# Reading a nanobody interface on a STAS/SEC14 domain, one mutant at a time

The target is a STAS/SEC14 domain-containing protein.

Target sequence: MNLNPPHNLPSNFKLEKVLETNIGIIYFYGNIVVVEAKEGTTVSHKSGFSTLLQGLAYLGTKPWVYIAHRVQSYSVKPTDYKYLNKVTTLKAMVVVAYSDIARSNAELESKFCKKPFAVFDDLTLAAIWGKQFIK

Starting nanobody sequence: QVQLVEYGGGSVQAGGYLRLSCVASGSTSSILAMGWYRQAPGKERELVASINSSGFTYYADSVKGRFTISRDNAKNTVYLQMNSLKPEDTAVYYCAALSLTPDLKLYWGQGTQVTVSS

Co-folded model of the target and the binder:
């Protein structure tokens, strides 16, 4: 039952659950939720409600942080942030992206998100930043 | 608020079938997706199937080709047709609804027992 974390995060971020979904893989480091979508995926309400249902079923009423770890190219339909904005347990959004273009696109997405939102090029910094909103 | 009531659980022999239904009441116009979860003794609750308001369906690999989820919007009811049942399908089956009332929340039914004997 030992999960082998695929990320080089500090040891205080313990991988507790992995969900393989139609849009990609979701890693639960406690209440820090790292989402890695498949190459070329548009994450939208059509493709995402089943995944959101699964995530909320696992998290329950616990506060959590969503980290979009964009190791592969994918997009989010900006108008679908209206659904995430209504998730009261979601305390922050973070995008980790590794090109200037990907980070610029994330900055445009941030305008549709009403939660604290940050963009990084380092997953550890993203996790540390996000954790302040759930403690 | 959304209330969910499951019907149709019971005992069947392996190879048999059951049809579960979940009737939603309350703020049903705010439901964005519904699904069936199951929990066997000593195991984590797992998603079996879901259907959203646009008709998009999802199935766990363990039930693909055997189970079918469908929705009757006029009756605010979601069905799970379970065919070719196996002892491994034995669990308490819960209905869940993802609803925007006024926040986006997940609502649960009380569960219904499904027992498949070999």
């Amino acid at each position: 039952m030992n999960l082998n974390p695929p990320h080089n995060l500090p040891s205080n971020f313990k991988l507790e659950k992995v969900l393989e979904t139609n849009i990609g893989i979701i890693y639960f480091y406690g209440n820090i939720v790292v989402v890695e979508a498949k190459e070329g995926t548009t994450v939208s309400h059509k493709s995402g409600f089943s995944t959101l249902l699964q995530g909320l079923a696992y998290l329950g009423t616990k506060p959590w942080v969503y980290i979009a770890h964009r190791v592969q190219s994918y997009s989010v339909k900006p108008t679908d942030y209206k659904y995430l904005n209504k998730v009261t347990t979601l305390k922050a959004m973070v995008v980790v992206a590794y090109s200037d273009i990907a980070r610029s696109n994330a900055e445009l997405e941030s305008k549709f998100c009403k939660k604290p939102f940050a963009v990084f090029d380092d997953l550890t910094l993203a996790a540390i930043w996000g954790k302040q909103f759930i403690k | 608020q959304v209330q969910l009531v499951e019907y149709g659980g019971g005992s069947v022999q392996a190879g048999g079938y059951l049809r579960l239904s979940c009737v939603a009441s309350g703020s049903t116009s705010s439901i964005l997706a519904m699904g069936w979860y199951r929990q066997a003794p000593g195991k984590e609750r797992e998603l079996v199937a879901s259907i959203n308001s646009s008709g998009f369906t999802y199935y766990a690999d363990s039930v693909k080709g055997r189970f079918t989820i469908s929705r009757d919007n006029a009756k605010n009811t979601v069905y799970l047709q379970m065919n070719s049942l196996k002892p491994e399908d034995t669990a308490v089956y819960y209905c869940a609804a993802l609803s925007l009332t006024p926040d986006l929340k997940l609502y649960w039914g009380q569960g219904t027992q499904v027992t498949v004997s070999s």

Every structure and every change in binding described here was computed by a model; none was measured. Residues are numbered sequentially along each chain shown, not by an antibody scheme.

## The first and third loops

The first mutant carried two substitutions, G35L in the binder's first loop (CDR1) and L104R in its third (CDR3). Basically, the pair was predicted to push binding downward, and by a lot, so the starting sequence remained the working design. There, the binder's L104 lay against the target's Y83, K86 and V87, and its backbone H-bonded to the backbone of K86, while G35 only just reached the target's L53. The mutant gave no trustworthy binding arrangement, so its new contacts are unknown. One plausible reason is that charged arginine is a poor replacement for leucine's nonpolar packing, but the two substitutions were not separated.

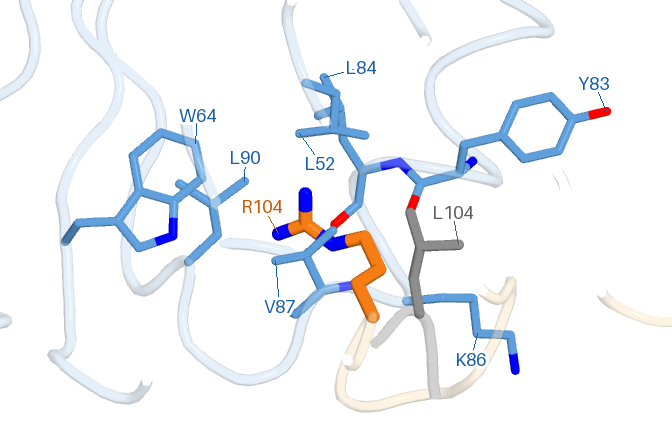
Close-up of L104R laid onto the earlier design's pose, near the target's Y83, K86 and V87, with the old side chain gray, the new one orange and the target's residues blue. These views use one predicted model apiece and draw its polar contacts as dashes; the description keeps to bonds found in a majority of the models.

The next mutant combined G35S in CDR1 with L100P and L106N in CDR3. This variant was predicted to bind the target far worse, and the working design did not change. In it, the binder's L100 rested on the target's K86, and L106 sat among L53, L56 and A57. The model could not place the mutant reliably. Asparagine's polar amide probably suits that nonpolar trio less well than leucine did, though any of the three substitutions could have done the damage.

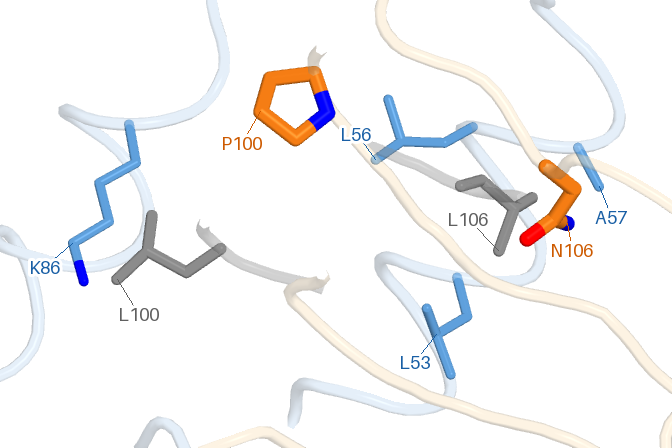
Close-up of L106N and L100P, with the target's L53, L56, A57 and K86.

## The edge of the second loop

Y58E was a single substitution at the end of the binder's second loop (CDR2). Its predicted affinity rose far above that of the working design, so E58 was carried forward. Y58 had leaned on the target's S50; E58 instead contacted N22 and formed an H-bond to Q54. Nearby, the binder's A33 now met the target's F49, F56 met N22, and L98 reached L53, while Y37 lost its H-bond to the backbone of L53. The likely reason is that a small, charged carboxylate suits the polar N22 and Q54 better than a bulky aromatic ring.

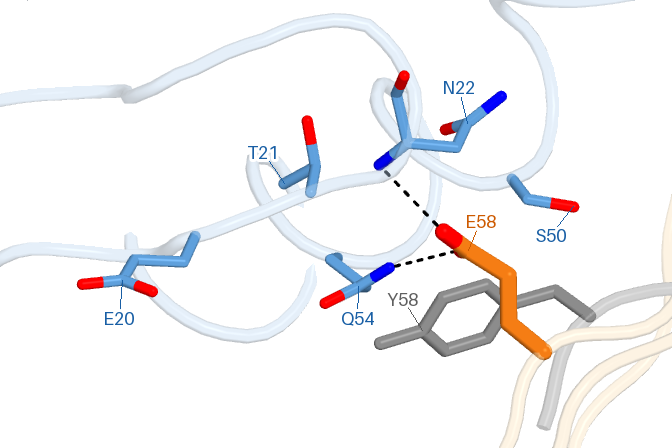
Close-up of Y58E, with the target's N22, S50 and Q54.

## The third loop and its neighbors

A33L in CDR1, S54E in CDR2 and L104Q in CDR3 came together in the next mutant. Basically, the trio was predicted to push binding sharply downward, and the working design stayed as it was. Before the change, the binder's A33 touched the target's F49, S54 came just within reach of K46, and L104 packed against L52, Y83, K86 and V87. No dependable pose came back for the mutant. Glutamine's polar amide may be a poor match for leucine's nonpolar role, but the blame cannot be assigned to one position.

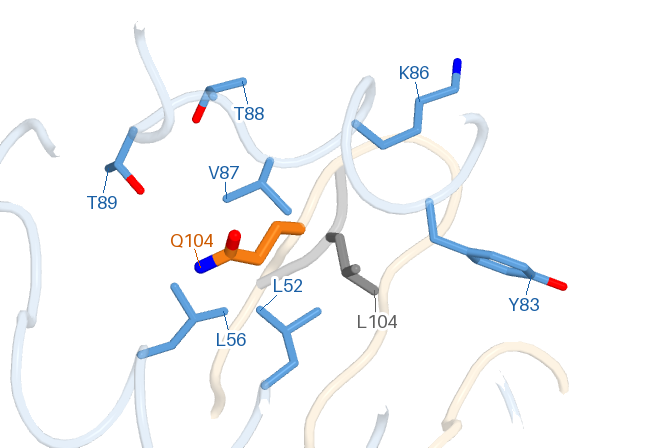
Close-up of L104Q laid onto the earlier design's pose, near the target's L52, Y83, K86 and V87.

Another mutant joined S54D in CDR2 to D103N and L106Y in CDR3. The model expected it to bind the target far worse, so none of the three was kept. In the working design, the binder's D103 contacted the target's T88 and L106 filled the space beside L53, L56 and A57. The mutant's own contacts could not be read, because its placement was too uncertain. Tyrosine is larger than leucine and carries a hydroxyl, which may fit poorly there; the data do not isolate it.

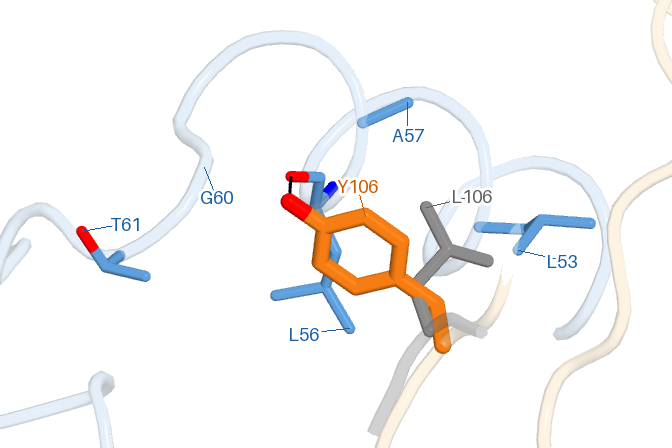
Close-up of L106Y, with the target's L53, L56 and A57.

S54R in CDR2 was then combined with L98F and P102G in CDR3. Its predicted affinity sank far below that of the working design, which was retained. The binder's L98 had been packing on the target's F49, L52 and L53, while S54 and P102 made only marginal contact with K46 and K86. The modelled complex was again too uncertain to interpret. Arginine near K46 would bring two positive charges together, a possible contributor, but the larger F98 and flexible G102 arrived at the same time.

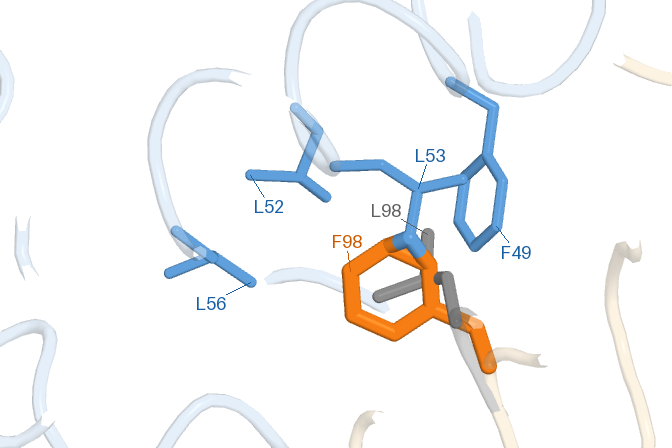
Close-up of L98F, with the target's F49, L52 and L53.

The following mutant paired L104Y with L106F, both in CDR3. Basically, this pair too was predicted to push binding far downward, leaving the working design in place. The two leucines had covered neighboring nonpolar patches, L104 against the target's L52, Y83, K86 and V87, and L106 against L53, L56 and A57. What replaced those contacts is unknown, since no reliable pose emerged. The added bulk of two aromatic rings may be hard to accommodate, and neither ring was tested alone.

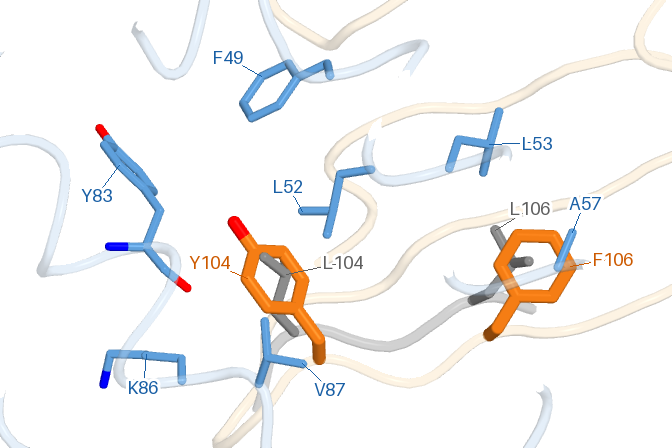
Close-up of L104Y and L106F, with the target's L52, L53, Y83 and K86.

## Around the target's K46

S54E in CDR2 returned, this time with P102Y in CDR3. The variant was predicted to bind the target about equally well, so neither substitution was adopted. E54 made firmer contact with the target's K46 than S54 had, while Y102 still only grazed K86. The binder's L100 gained contact with Y83, but its framework residue E44 lost a salt bridge with the target's K17. Gains and losses may simply have offset each other.

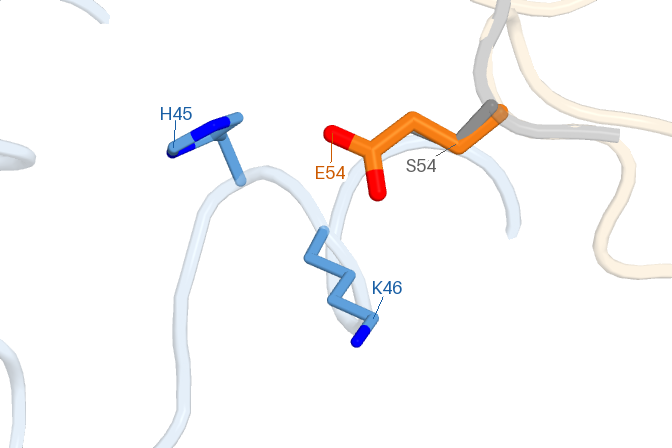
Close-up of S54E, with the target's H45 and K46.

The next mutant held S54D in CDR2 and L104I in CDR3. Its predicted affinity rose above that of the working design, and both substitutions were carried forward. I104 kept every contact L104 had made, including the backbone H-bond with the target's K86, as expected of a nonpolar side chain of similar size. D54 stayed at the fringe of K46, and the binder's L32 lost contact with Y83. These contacts do not explain the gain, nor show which substitution supplied it.

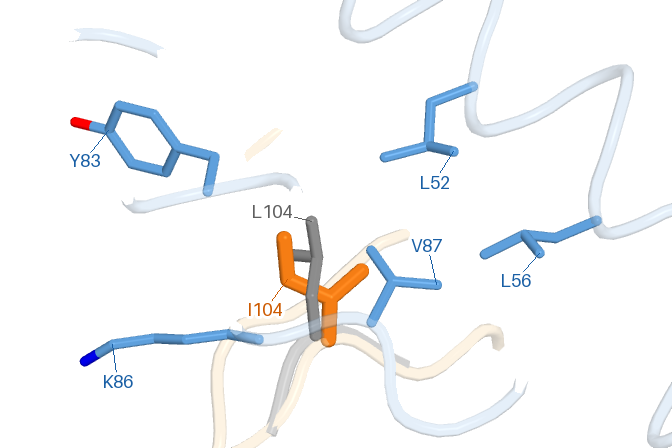
Close-up of L104I, with the target's L52, Y83, K86 and V87.

N52S in CDR2 was joined by S99A and K105T in CDR3. Basically, the trio was predicted to push binding upward, and all three entered the working design. N52 had formed an H-bond to the backbone of the target's K46; S52 kept only a faint contact there. Positions 99 and 105 had no steady target contact before or after. The binder's S50 gained an H-bond to the target's own S50, while I104 lost L52. That new H-bond may have helped, but the contacts do not settle the cause.

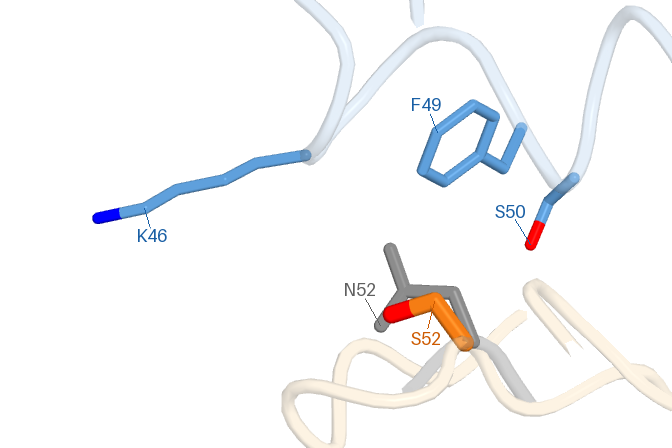
Close-up of N52S, with the target's K46, F49 and S50.

Three CDR2 substitutions, S52F, D54Q and F56Y, made up the next mutant. It was predicted to bind the target worse, so the working design kept S52, D54 and F56. Yet F52 gained contact with the target's F49 and S50, and Y56 added an H-bond to N22 while still packing against it. Only Q54 lost ground, giving up its slight contact with K46. The contacts listed therefore do not account for the decline.

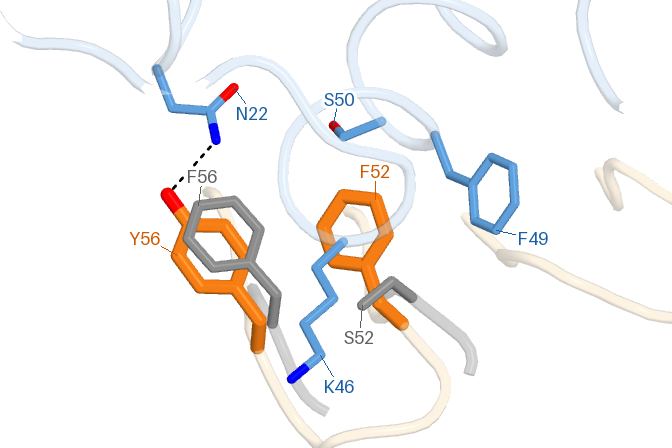
Close-up of F56Y and S52F, with the target's N22, F49 and S50.

## Near K86 and N22

I104P changed a single CDR3 residue. Its predicted affinity sank far below that of the working design, and I104 stayed. P104 still packed on the target's K86 and V87, but the backbone H-bond with K86 disappeared, and the binder's L100 also lost contact with K86. The probable reason is that proline's ring constrains the backbone and makes it poorly suited to that H-bond. Here, similar side-chain packing was not enough.

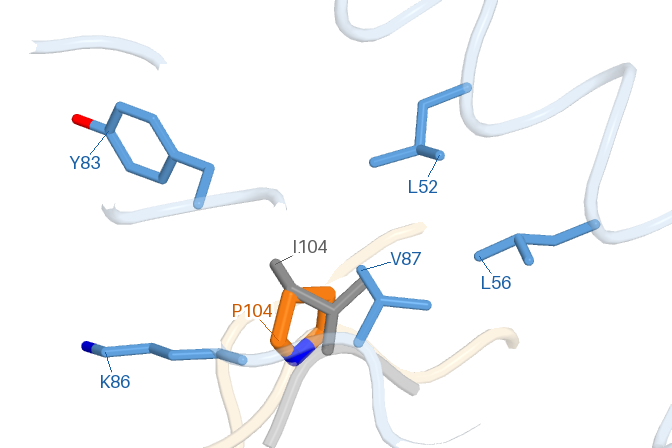
Close-up of I104P, with the target's Y83, K86 and V87.

F56L in CDR2 came with P102A and D103P in CDR3. Basically, the combination was predicted to push binding downward, so it was not kept. L56 still packed on the target's N22 and P103 on T88, but A102 lost its marginal touch on K86, and the binder's L100 shifted its contact from K86 to Y83. Losing the aromatic ring at 56 may have mattered, though the three changes cannot be untangled.

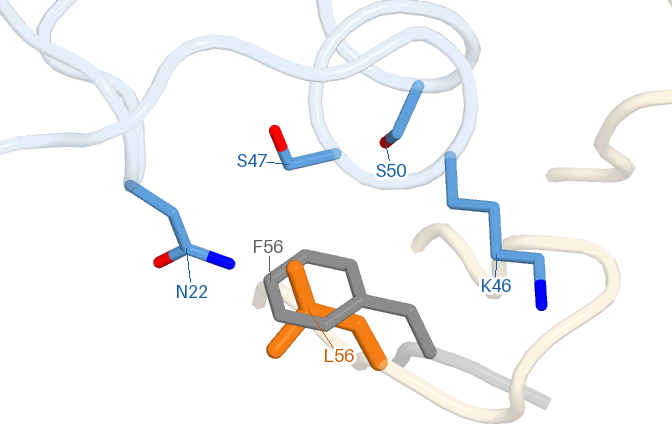
Close-up of F56L, with the target's N22, K46 and S50.

## The nonpolar face and K86

I51T in CDR2 and A96L in CDR3 formed the next pair. The variant was predicted to bind the target about as well as before, and the working design was left alone. Position 51 had no steady target contact with either residue. L96 packed on the target's L53, which A96 had only brushed, but the binder's Y37 lost its own contact with L53. One nonpolar contact may have substituted for another.

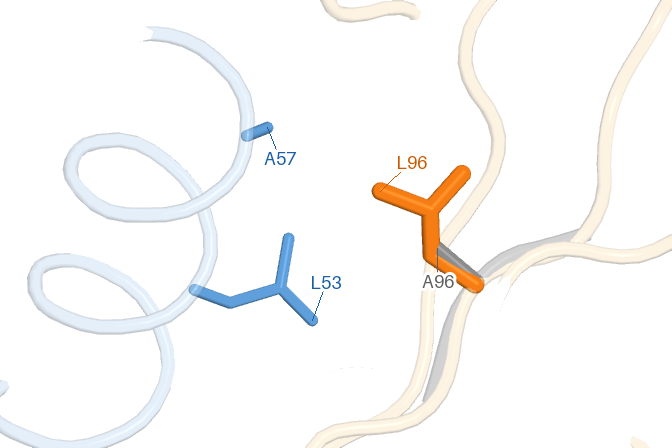
Close-up of A96L, with the target's L53 and A57.

L32V was a lone substitution in CDR1. Its predicted affinity sank below that of the working design, so L32 was retained. V32 still packed on the target's F49, but the binder's L106 lost contact with L53, and L100 exchanged K86 for Y83. Valine is smaller than leucine, so it probably fills the space beside F49 less completely.

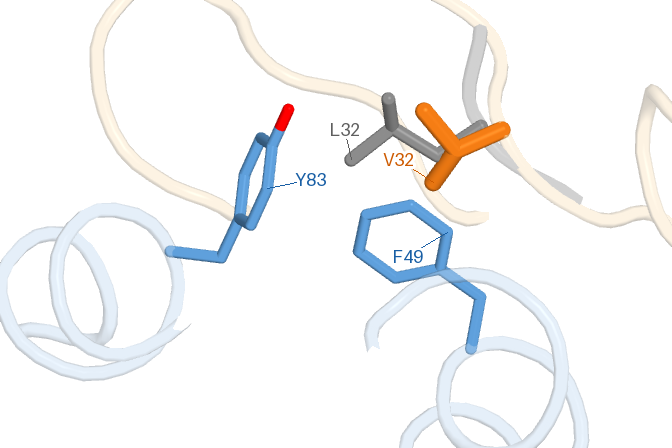
Close-up of L32V, with the target's F49 and Y83.

I104D put an acid at the CDR3 position facing the target's K86. Basically, it was predicted to push binding far downward, and I104 stayed. Opposite charges might have seemed promising, yet D104 held no steady target contact. The backbone H-bond with K86 and the packing on K86 and V87 were gone, as were contacts from the binder's Y37 and L106 to L53 and from D103 to T88. Aspartate probably cannot replace isoleucine's nonpolar packing.

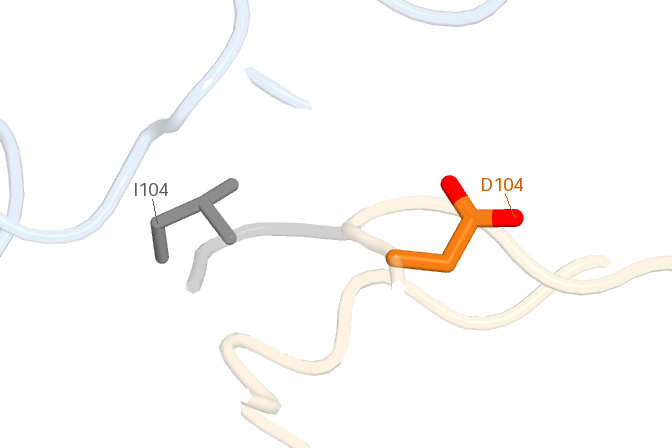
Close-up of I104D, with the old binder laid onto the new pose and no target residue close enough to be drawn.

I104Q tested an uncharged polar side chain at the same position. This variant, too, was predicted to bind the target far worse, and it was not carried forward. Q104 lost the same packing and backbone H-bond, and the same contacts failed at Y37, D103 and L106. Since glutamine has no charge, polarity itself is the likelier problem.

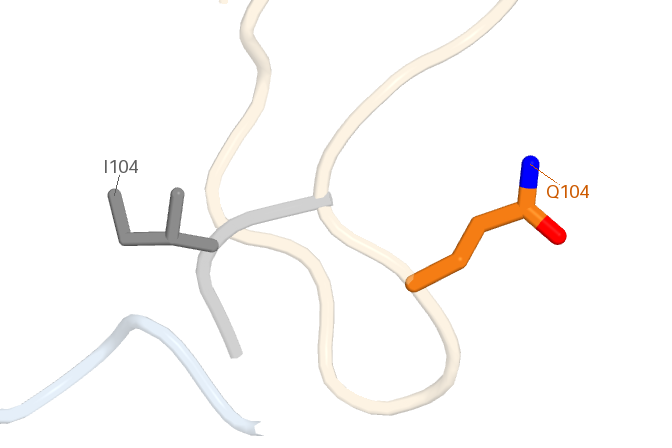
Close-up of I104Q, with the old binder laid onto the new pose and no target residue close enough to be drawn.

L98Q replaced a CDR3 leucine. Its predicted affinity sank far below that of the working design, and L98 remained. Where L98 had packed on the target's F49, L52 and L53, Q98 only skimmed them. The binder's L32 lost F49, and E58 lost its H-bond to the backbone of N22, although Y37 gained one to the backbone of L53. A polar amide probably suits this nonpolar patch poorly.

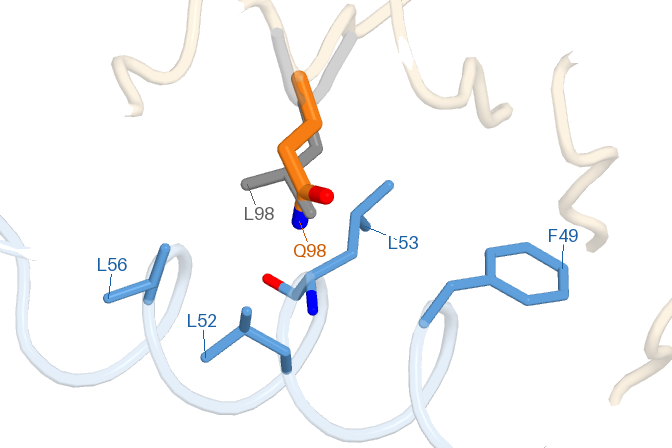
Close-up of L98Q, with the target's F49, L52, L53 and L56.

## The finished sequence

The best design overall was the working design reached with N52S, S99A and K105T, which also carried Y58E, S54D and L104I. It was predicted to bind far better than the starting nanobody.

Final nanobody sequence: QVQLVEYGGGSVQAGGYLRLSCVASGSTSSILAMGWYRQAPGKERELVASISSDGFTEYADSVKGRFTISRDNAKNTVYLQMNSLKPEDTAVYYCAALALTPDITLYWGQGTQVTVSS

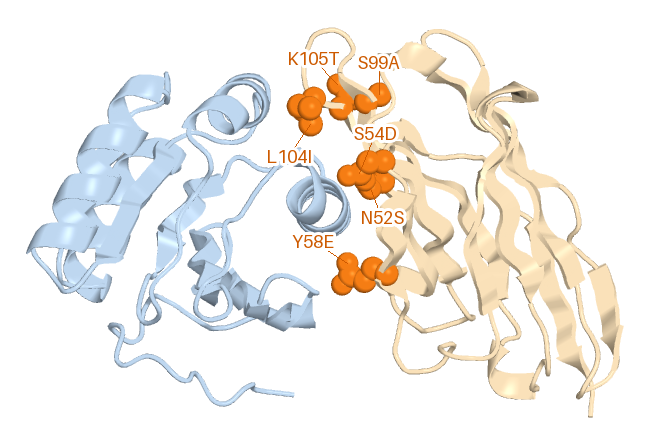
The whole final complex, with the target pale blue, the binder pale orange and the side chains that differ from the start shown as orange spheres.

## What this target wants from a binder

The predictions favor a nonpolar CDR3 surface against the target's F49, L52, L53, L56 and A57. Leucine at 98 is the clearest case, since glutamine alone was far worse. Leucine at 106 also looks valuable, although its asparagine, tyrosine and phenylalanine replacements were tested only in combinations. At 32, leucine was favored over the smaller valine.

Position 104 needs a nonpolar side chain, leucine or isoleucine, and a backbone free to H-bond with K86. Aspartate, glutamine and proline each failed there alone; arginine and tyrosine failed only in company.

At the polar edge, glutamate at 58 is the best-supported improvement, reaching N22 and Q54. Phenylalanine at 56 is a sensible residue to keep beside N22, though its replacements were never isolated. Near K46, aspartate at 54 and serine at 52 belong to the best design, but their separate contributions are unknown.

The main things to avoid are polar side chains in the nonpolar patch and proline at 104. Extra contacts alone are no guarantee either: the mutant with F52 and Y56 gained several and was still predicted to bind worse.